Target, TrbM protein from Paracoccaceae: MKYLYLATAVLALSPAAADAGAIESACQRAGKPVSRALCSCIQSVADRTLSRSDQKLAAKLLRDPDKADEIRASRRNSHKAFWERYRAFGSRAEQTCS

Starting design, a 79-residue minibinder: MSERRRRRRLRREVLARFAKAYGPEAADEFRRRLRRRARRRGPEKVESEIEALMEEEAPSPIEILLYFLPYLLDEDDDD

The two are predicted to dock like this:
Amino acid sequence: MKYLYLATAVLALSPAAADAGAIESACQRAGKPVSRALCSCIQSVADRTLSRSDQKLAAKLLRDPDKADEIRASRRNSHKAFWERYRAFGSRAEQTCS
Amino acid sequence: MSERRRRRRLRREVLARFAKAYGPEAADEFRRRLRRRARRRGPEKVESEIEALMEEEAPSPIEILLYFLPYLLDEDDDD
């Protein structure tokens, strides 16, 4: 039956990753603050605006608030660039999902 | 002194934006998570993160959510 569910979703042309992405999973784990529909929309924007590498880093930071604080304070250009892309992703999600 | 007043204003503002978007229950949970983080890492750390977020253009509710999502997910099962 799993193949029938995938076929049903084809019309929406949603991200082929029917599995919850790392950002969607983290969003849903936050619980009552956000709906499942909002979390799904945020993940679809992430798939369009963040590389796989960026999403892997985001997932790591979502599991480790101390590392998140550290990377935000980092003076390394690669970390600064990541935060610029992450902030732009959030702005795009607001435009798309609200 | 005025720095303390400014920090309190920014904290109130970020919480108010969150409450408007996600409701008072969500904002209370967010407030609790910020307080817990401040107890564990010091209030200056939390205040600096709020300042950094608020220093740019007024952040949207989704930007606030994504910026602080690690704090919302912080493990605290012993309470």

The site on TrbM is largely helical. Its nonpolar side chains include P33, V34, L38, I42, L62, P65, W83 and F89, and its charged ones include K32, D66, D69, R72, R87 and E94. The binder lays its fourth helix across this surface, with the other helices contributing around it.

Nothing here was measured: every structure and effect comes from computational prediction. Each candidate edits the binder and is compared with the running best, initially the starting design.

## Candidate 1

We begin with Y22->F + A52->D + S60->G. Y22, in helix 1, rests against the target's P33, A52 in helix 3 has no lasting contact, and loop residue S60 hydrogen-bonds to the target's E94.

Predicted binding is improved, and all three edits join the running best. F22 shifts to the target's L38, D52 forms a salt bridge with R87, and G60 only grazes E94. The new charge pair may help, though no edit is tested alone.

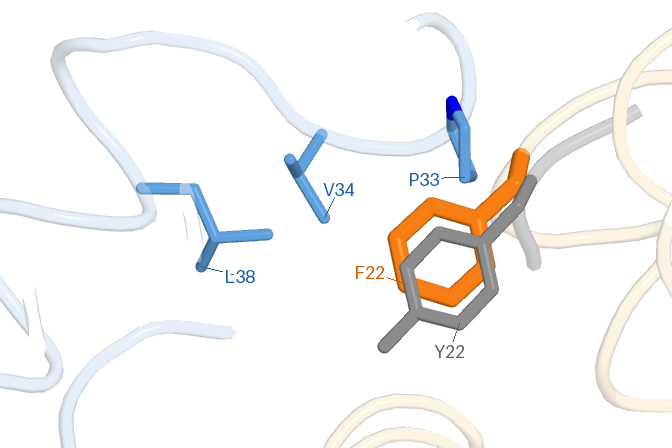
Y22->F near the target's P33, V34 and L38, with the old side chain gray, the new one orange and target residues blue. Here and below, any dashes link polar atoms that lie close in one sampled model; the description keeps to bonds found in a majority of the models.

## Candidate 2

Next comes A26->N + L69->N + D74->E. A26 in helix 2, L69 in helix 4 and loop residue D74 touch the target's P33, L62 and P65, respectively.

The modelled interaction gets weaker. Those contacts survive, but the binder's Y71 loses its hydrogen bond to the target's D69. Polar asparagine may also be a poor neighbour for the target's L62.

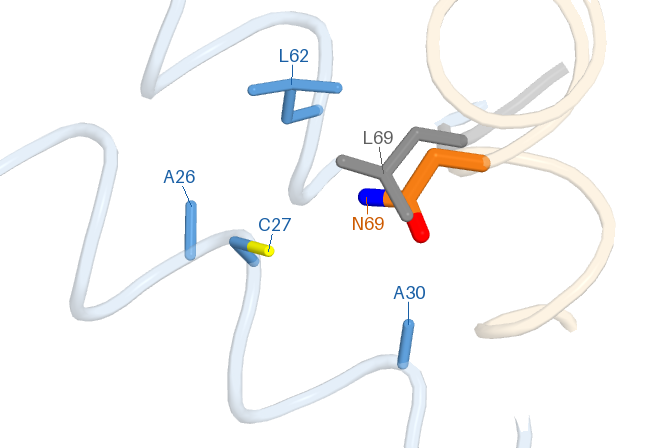
L69->N beside the target's A26, C27, A30 and L62.

## Candidate 3

Consider F22->M + P61->Y + Y71->I. F22 touches the target's L38, and P61, early in helix 4, brushes E94. Y71 lies against the target's P65, A68 and D69 and hydrogen-bonds to D69 and R72.

Predicted affinity decreases sharply. M22 finds the target's P33 and V34, and Y61 makes a backbone hydrogen bond with E94, but I71 loses touch. Lacking both ring and hydroxyl, isoleucine probably cannot replace this tyrosine.

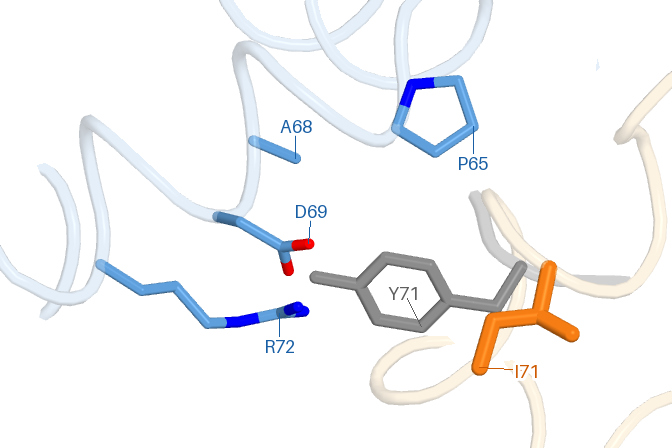
Y71->I with the target's P65, A68, D69 and R72.

## Candidate 4

Now take R37->P + P61->I + E63->R. R37, in helix 2, pairs with the target's D69. P61 skims E94, while E63 sits against the target's G90 and S91, with a backbone hydrogen bond to E94.

The set is predicted to be strongly deleterious, and the complex cannot be placed reliably. Proline may disrupt helix 2, but there are no trustworthy contacts to check.

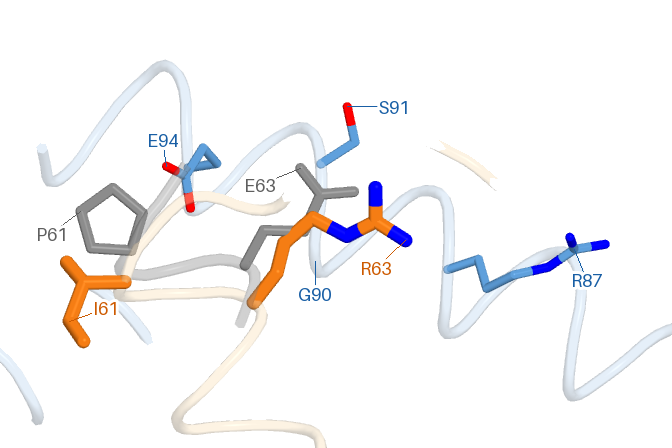
E63->R and P61->I near the target's R87, G90, S91 and E94.

## Candidate 5

The edits are K45->D + E56->A + E63->D. K45 in helix 3 and loop residue E56 lightly touch the target's D69 and R87, respectively, and E63 lies over G90 and S91.

Predicted binding is greatly reduced. The shorter D63 no longer reaches the target's S91, D45 makes no lasting contact, and the binder's D52 loses its salt bridge. Placing an acid near the target's D69 may add repulsion.

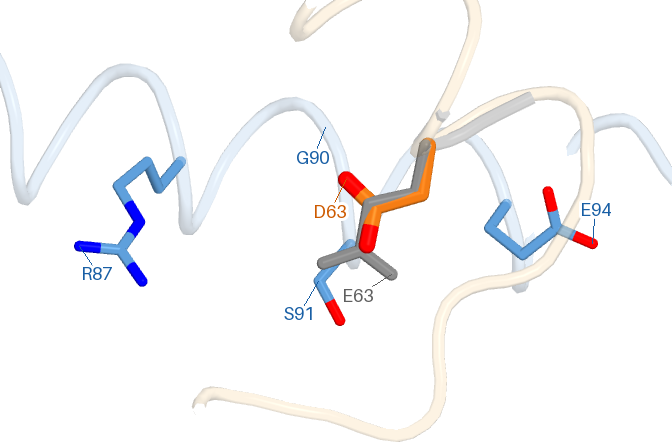
E63->D beside the target's R87, G90, S91 and E94.

## Candidate 6

Here we have R41->A + E49->M + L69->E. R41, in helix 2, bridges the target's D66 and D69. E49, in helix 3, sits near that same D69, and L69 touches the target's L62.

This is expected to reduce affinity. M49 meets the target's R72 and E69 hydrogen-bonds to the C27 backbone, but A41 is out of contact. Lost salt bridges and a charge beside leucine plausibly outweigh the gains.

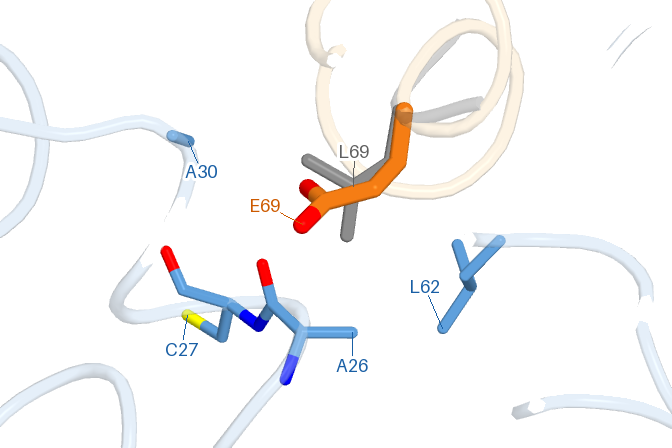
L69->E among the target's A26, C27, A30 and L62.

## Candidate 7

We turn to R37->Y + R41->K + Y67->E. Both arginines pair with the target's D69, and R41 also with D66. Y67, in helix 4, lies against the target's R72 and R87, hydrogen-bonding to R72.

The modelled interaction gets much weaker. E67 forms salt bridges with both target arginines, yet the binder's D52 loses its own. Y37 hydrogen-bonds to the target's D69, and K41 keeps only D66. The new charge pairs may not repay the ring's lost packing.

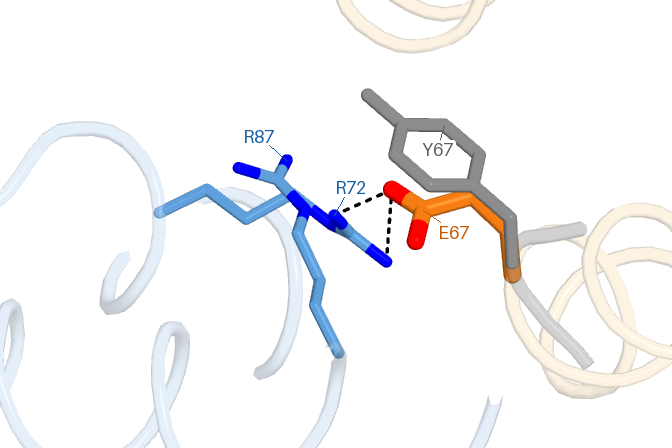
Y67->E with the target's R72 and R87.

## Candidate 8

This candidate carries G60->S + L66->I + P70->I. G60 grazes the target's E94. In helix 4, L66 nestles against the target's I42 and F89, and P70 against L62 and A68.

Predicted affinity falls steeply, with no dependable binding arrangement. The starting design tolerates S60, so suspicion falls on the isoleucines, whose branching near the backbone may fit poorly.

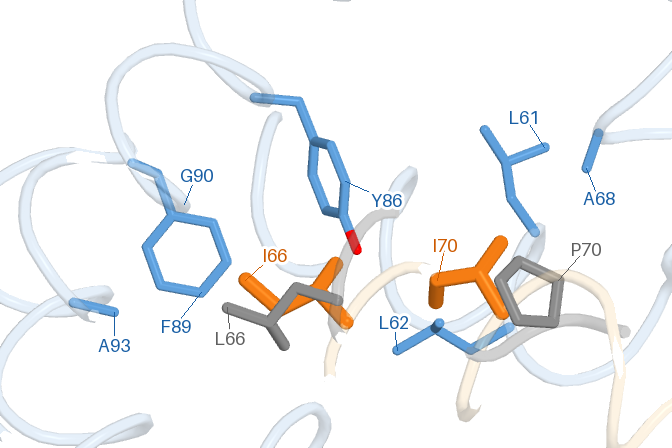
P70->I and L66->I, laid onto the earlier design's pose, with the target's L61, L62, A68, Y86, F89, G90 and A93.

## Candidate 9

R37->H is a single edit, replacing an arginine that forms a salt bridge with the target's D69.

It is predicted to be deleterious. H37 scarcely reaches D69, and the binder's Y71 loses its hydrogen bond to the target's R72. Histidine is shorter and usually uncharged, so reach and positive charge likely matter here.

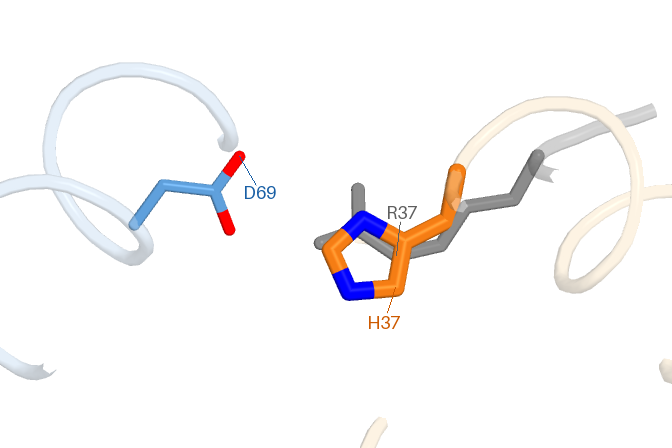
R37->H beside the target's D69.

## Candidate 10

Next is L53->A + G60->N + L66->I. L53, in helix 3, and G60 have only glancing contact with the target's R87 and E94, respectively. L66 sits against the target's I42 and F89.

Predicted binding is severely reduced, and the binder's placement is uncertain. L66->I recurs from candidate 8, suggesting that leucine's shape matters, although the edit is not isolated.

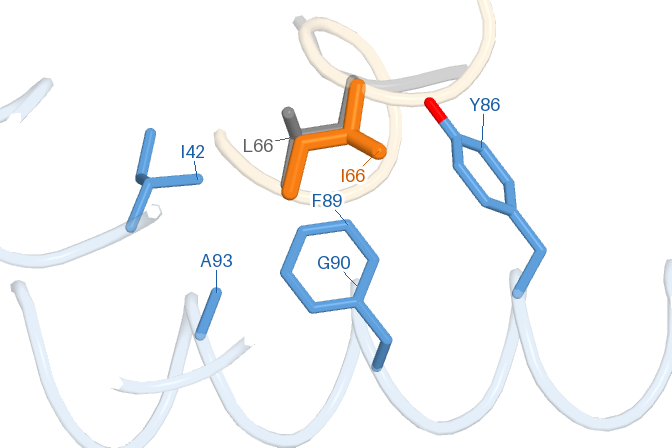
L66->I among the target's I42, Y86, F89, G90 and A93.

## Candidate 11

Now consider F22->E + R41->K + L53->M. F22 touches the target's L38, R41 pairs with D66 and D69, and L53 brushes R87.

These edits are expected to reduce affinity greatly. K41 preserves both salt bridges, M53 drifts out of contact, and E22 only skims the target's P33, V34 and L38. A charge at that nonpolar patch is a plausible cause.

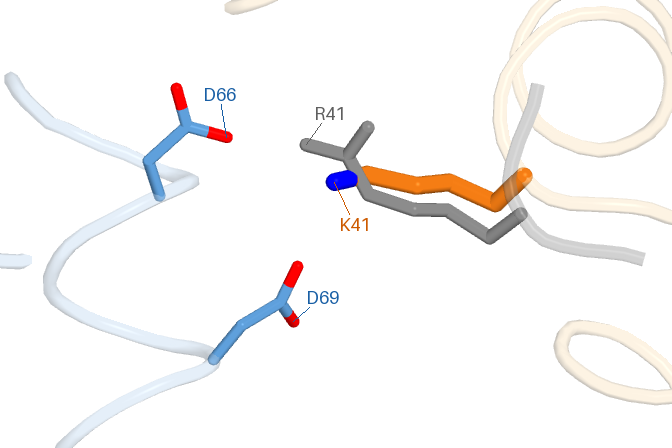
R41->K with the target's D66 and D69.

## Candidate 12

L69->A + Y71->E + L73->I falls entirely in helix 4. L69 touches the target's L62, Y71 hydrogen-bonds to D69 and R72, and L73 lies against the target's A26, R29, A30 and L62.

Predicted affinity drops heavily, and no convincing complex emerges. Alanine removes nonpolar bulk and glutamate could repel the target's D69, but both explanations are tentative.

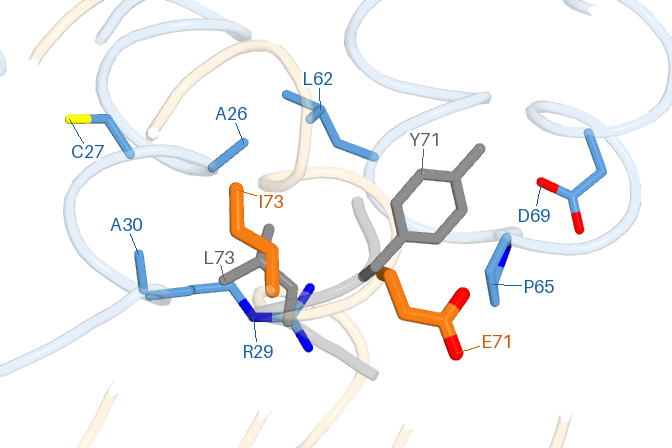
L73->I and Y71->E with the target's A26, C27, R29, A30, L62, P65 and D69.

## Candidate 13

In the same helix comes E63->R + L69->V + Y71->N. E63 covers the target's G90 and S91, L69 meets L62, and Y71 spans P65, A68 and D69.

The combination is predicted to be highly deleterious, again leaving the pose unresolved. It shares E63->R with candidate 4 and loses Y71 like candidates 3 and 12, so either could be responsible.

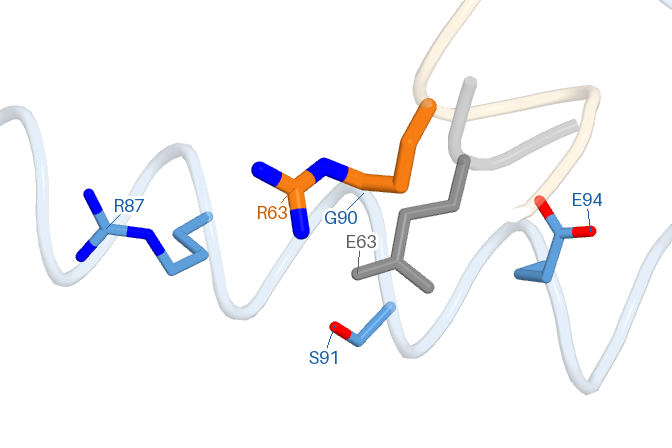
E63->R near the target's R87, G90, S91 and E94.

## Candidate 14

Take E49->A + L69->M + L73->N. E49 sits near the like-charged D69 of the target. L69 touches the target's L62, as does L73, which also contacts A26, R29 and A30.

Predicted affinity increases, making this the running best. A49 meets the target's R72, and M69 extends to C27 and A30 while keeping L62. N73 hydrogen-bonds to the backbone of the target's A26, A30 and L62. Less repulsion, fuller packing and amide hydrogen bonds may all contribute, despite some lost salt bridges elsewhere.

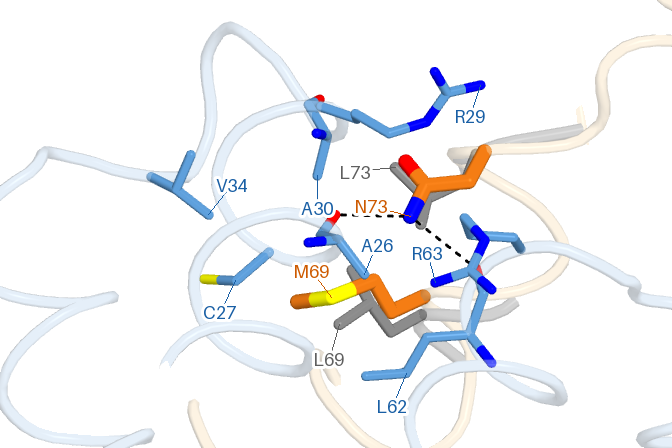
L73->N and L69->M with the target's A26, C27, R29, A30, V34, L62 and R63.

## Candidate 15

P61->L stands alone, changing a proline that only brushes the target's E94.

The modelled interaction becomes far weaker. L61 gains a backbone hydrogen bond with E94, and the binder's Y71 loosens against the target's D69, which hardly explains so large an effect. Proline may instead shape the start of helix 4, consistent with candidates 3 and 4.

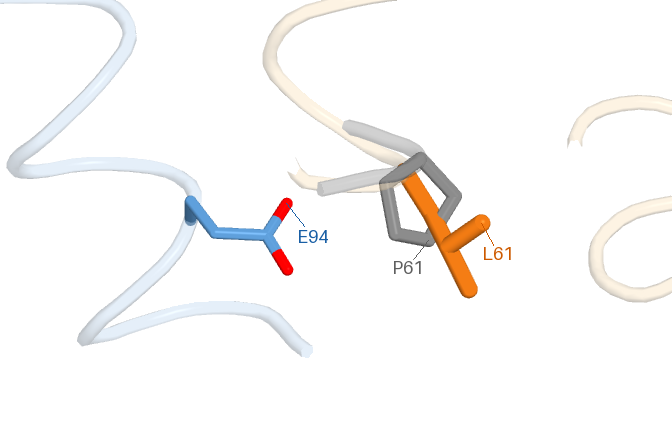
P61->L beside the target's E94.

## Candidate 16

With Y67->M, we replace a ring lying against the target's R72, W83 and R87.

The edit is expected to enhance affinity and enters the running best. M67 keeps the target's W83 and R87 but releases R72, so the contacts do not explain the gain. Flexible, nonpolar methionine may simply fit better, without the charge that glutamate brought in candidate 7.

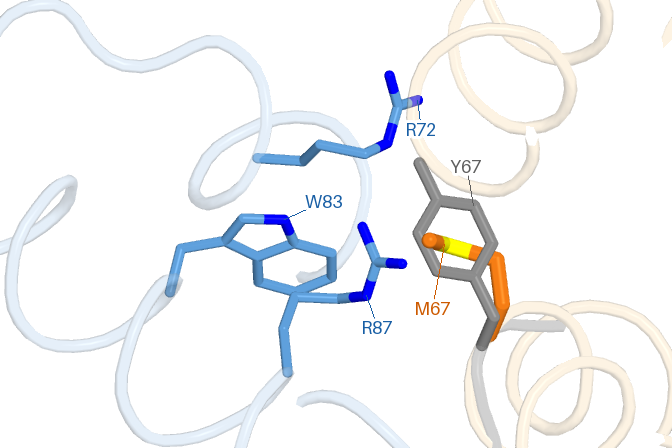
Y67->M with the target's R72, W83 and R87.

## Candidate 17

Here the edits are E25->V + R37->P + E57->V. E25, in helix 2, pairs with the target's K32. R37 bridges the target's D66 and D69 and hydrogen-bonds to the P65 backbone. Loop residue E57 has no lasting contact.

Predicted binding is reduced by a wide margin. None of the new residues holds on to the target. Losing the salt bridges probably hurts, and proline may also distort the helix.

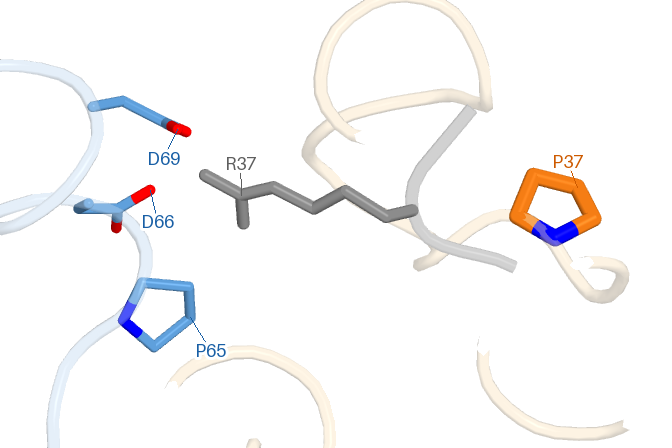
R37->P near the target's P65, D66 and D69.

## Candidate 18

We come to E63->S + L65->F + L66->E, all in helix 4. E63 touches the target's S91 and E94, L65 rests on P33 and V34, and L66 on I42 and F89.

Predicted affinity decreases drastically, and the model cannot settle on a pose. Burying glutamate in leucine's nonpolar niche is a likely cost, though the other edits may contribute.

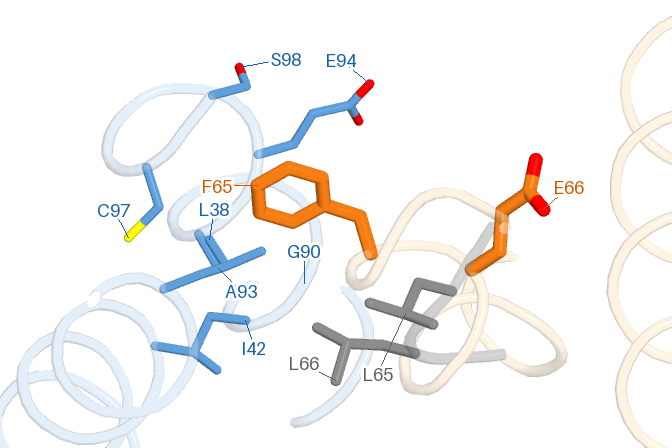
L65->F and L66->E with the target's L38, I42, G90, A93, E94, C97 and S98.

## What the predictions favor

The best design overall is candidate 16: MSERRRRRRLRREVLARFAKAFGPEAADEFRRRLRRRARRRGPEKVESAIEDLMEEEAPGPIEILLMFMPYLNDEDDDD

It carries Y22->F + E49->A + A52->D + S60->G + Y67->M + L69->M + L73->N. Its interface is modelled with confidence, and predicted binding is greatly improved over the start.

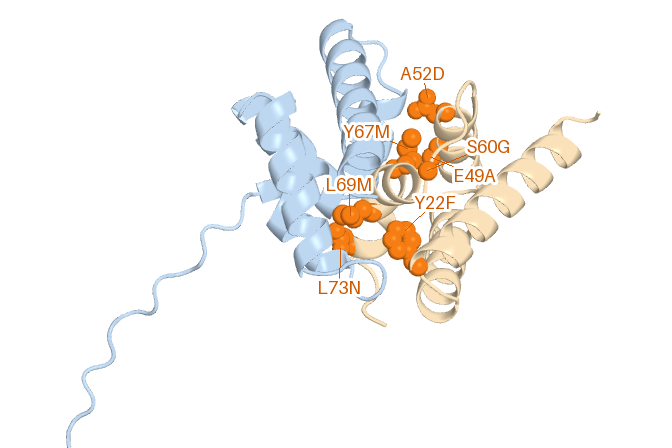
The whole final complex, with the target pale blue, the binder pale orange and side chains that differ from the start as orange spheres.

The predictions favor a largely nonpolar face on helix 4. The binder's I62, L65 and L66 cover the target's P33, V34, L38, I42 and F89, with F22 alongside at P33. Methionine suits position 67, against the target's W83 and R87, and appears to suit 69, against C27, A30 and L62. The binder's P70 and Y71 sit over the target's P65, and N73 offers an amide to target backbone.

Around this face, they favor complementary charges: the binder's R37 and R41 toward the target's D66 and D69, E25 toward K32, and D52 toward R87, with a small, neutral residue at 49.

They disfavor replacing the binder's P61 or R37, where single edits give the clearest evidence. More tentatively, because those edits come in groups, they argue against changing the binder's E63, L66, P70 or Y71, and against acids at 22, 66, 67 or 69.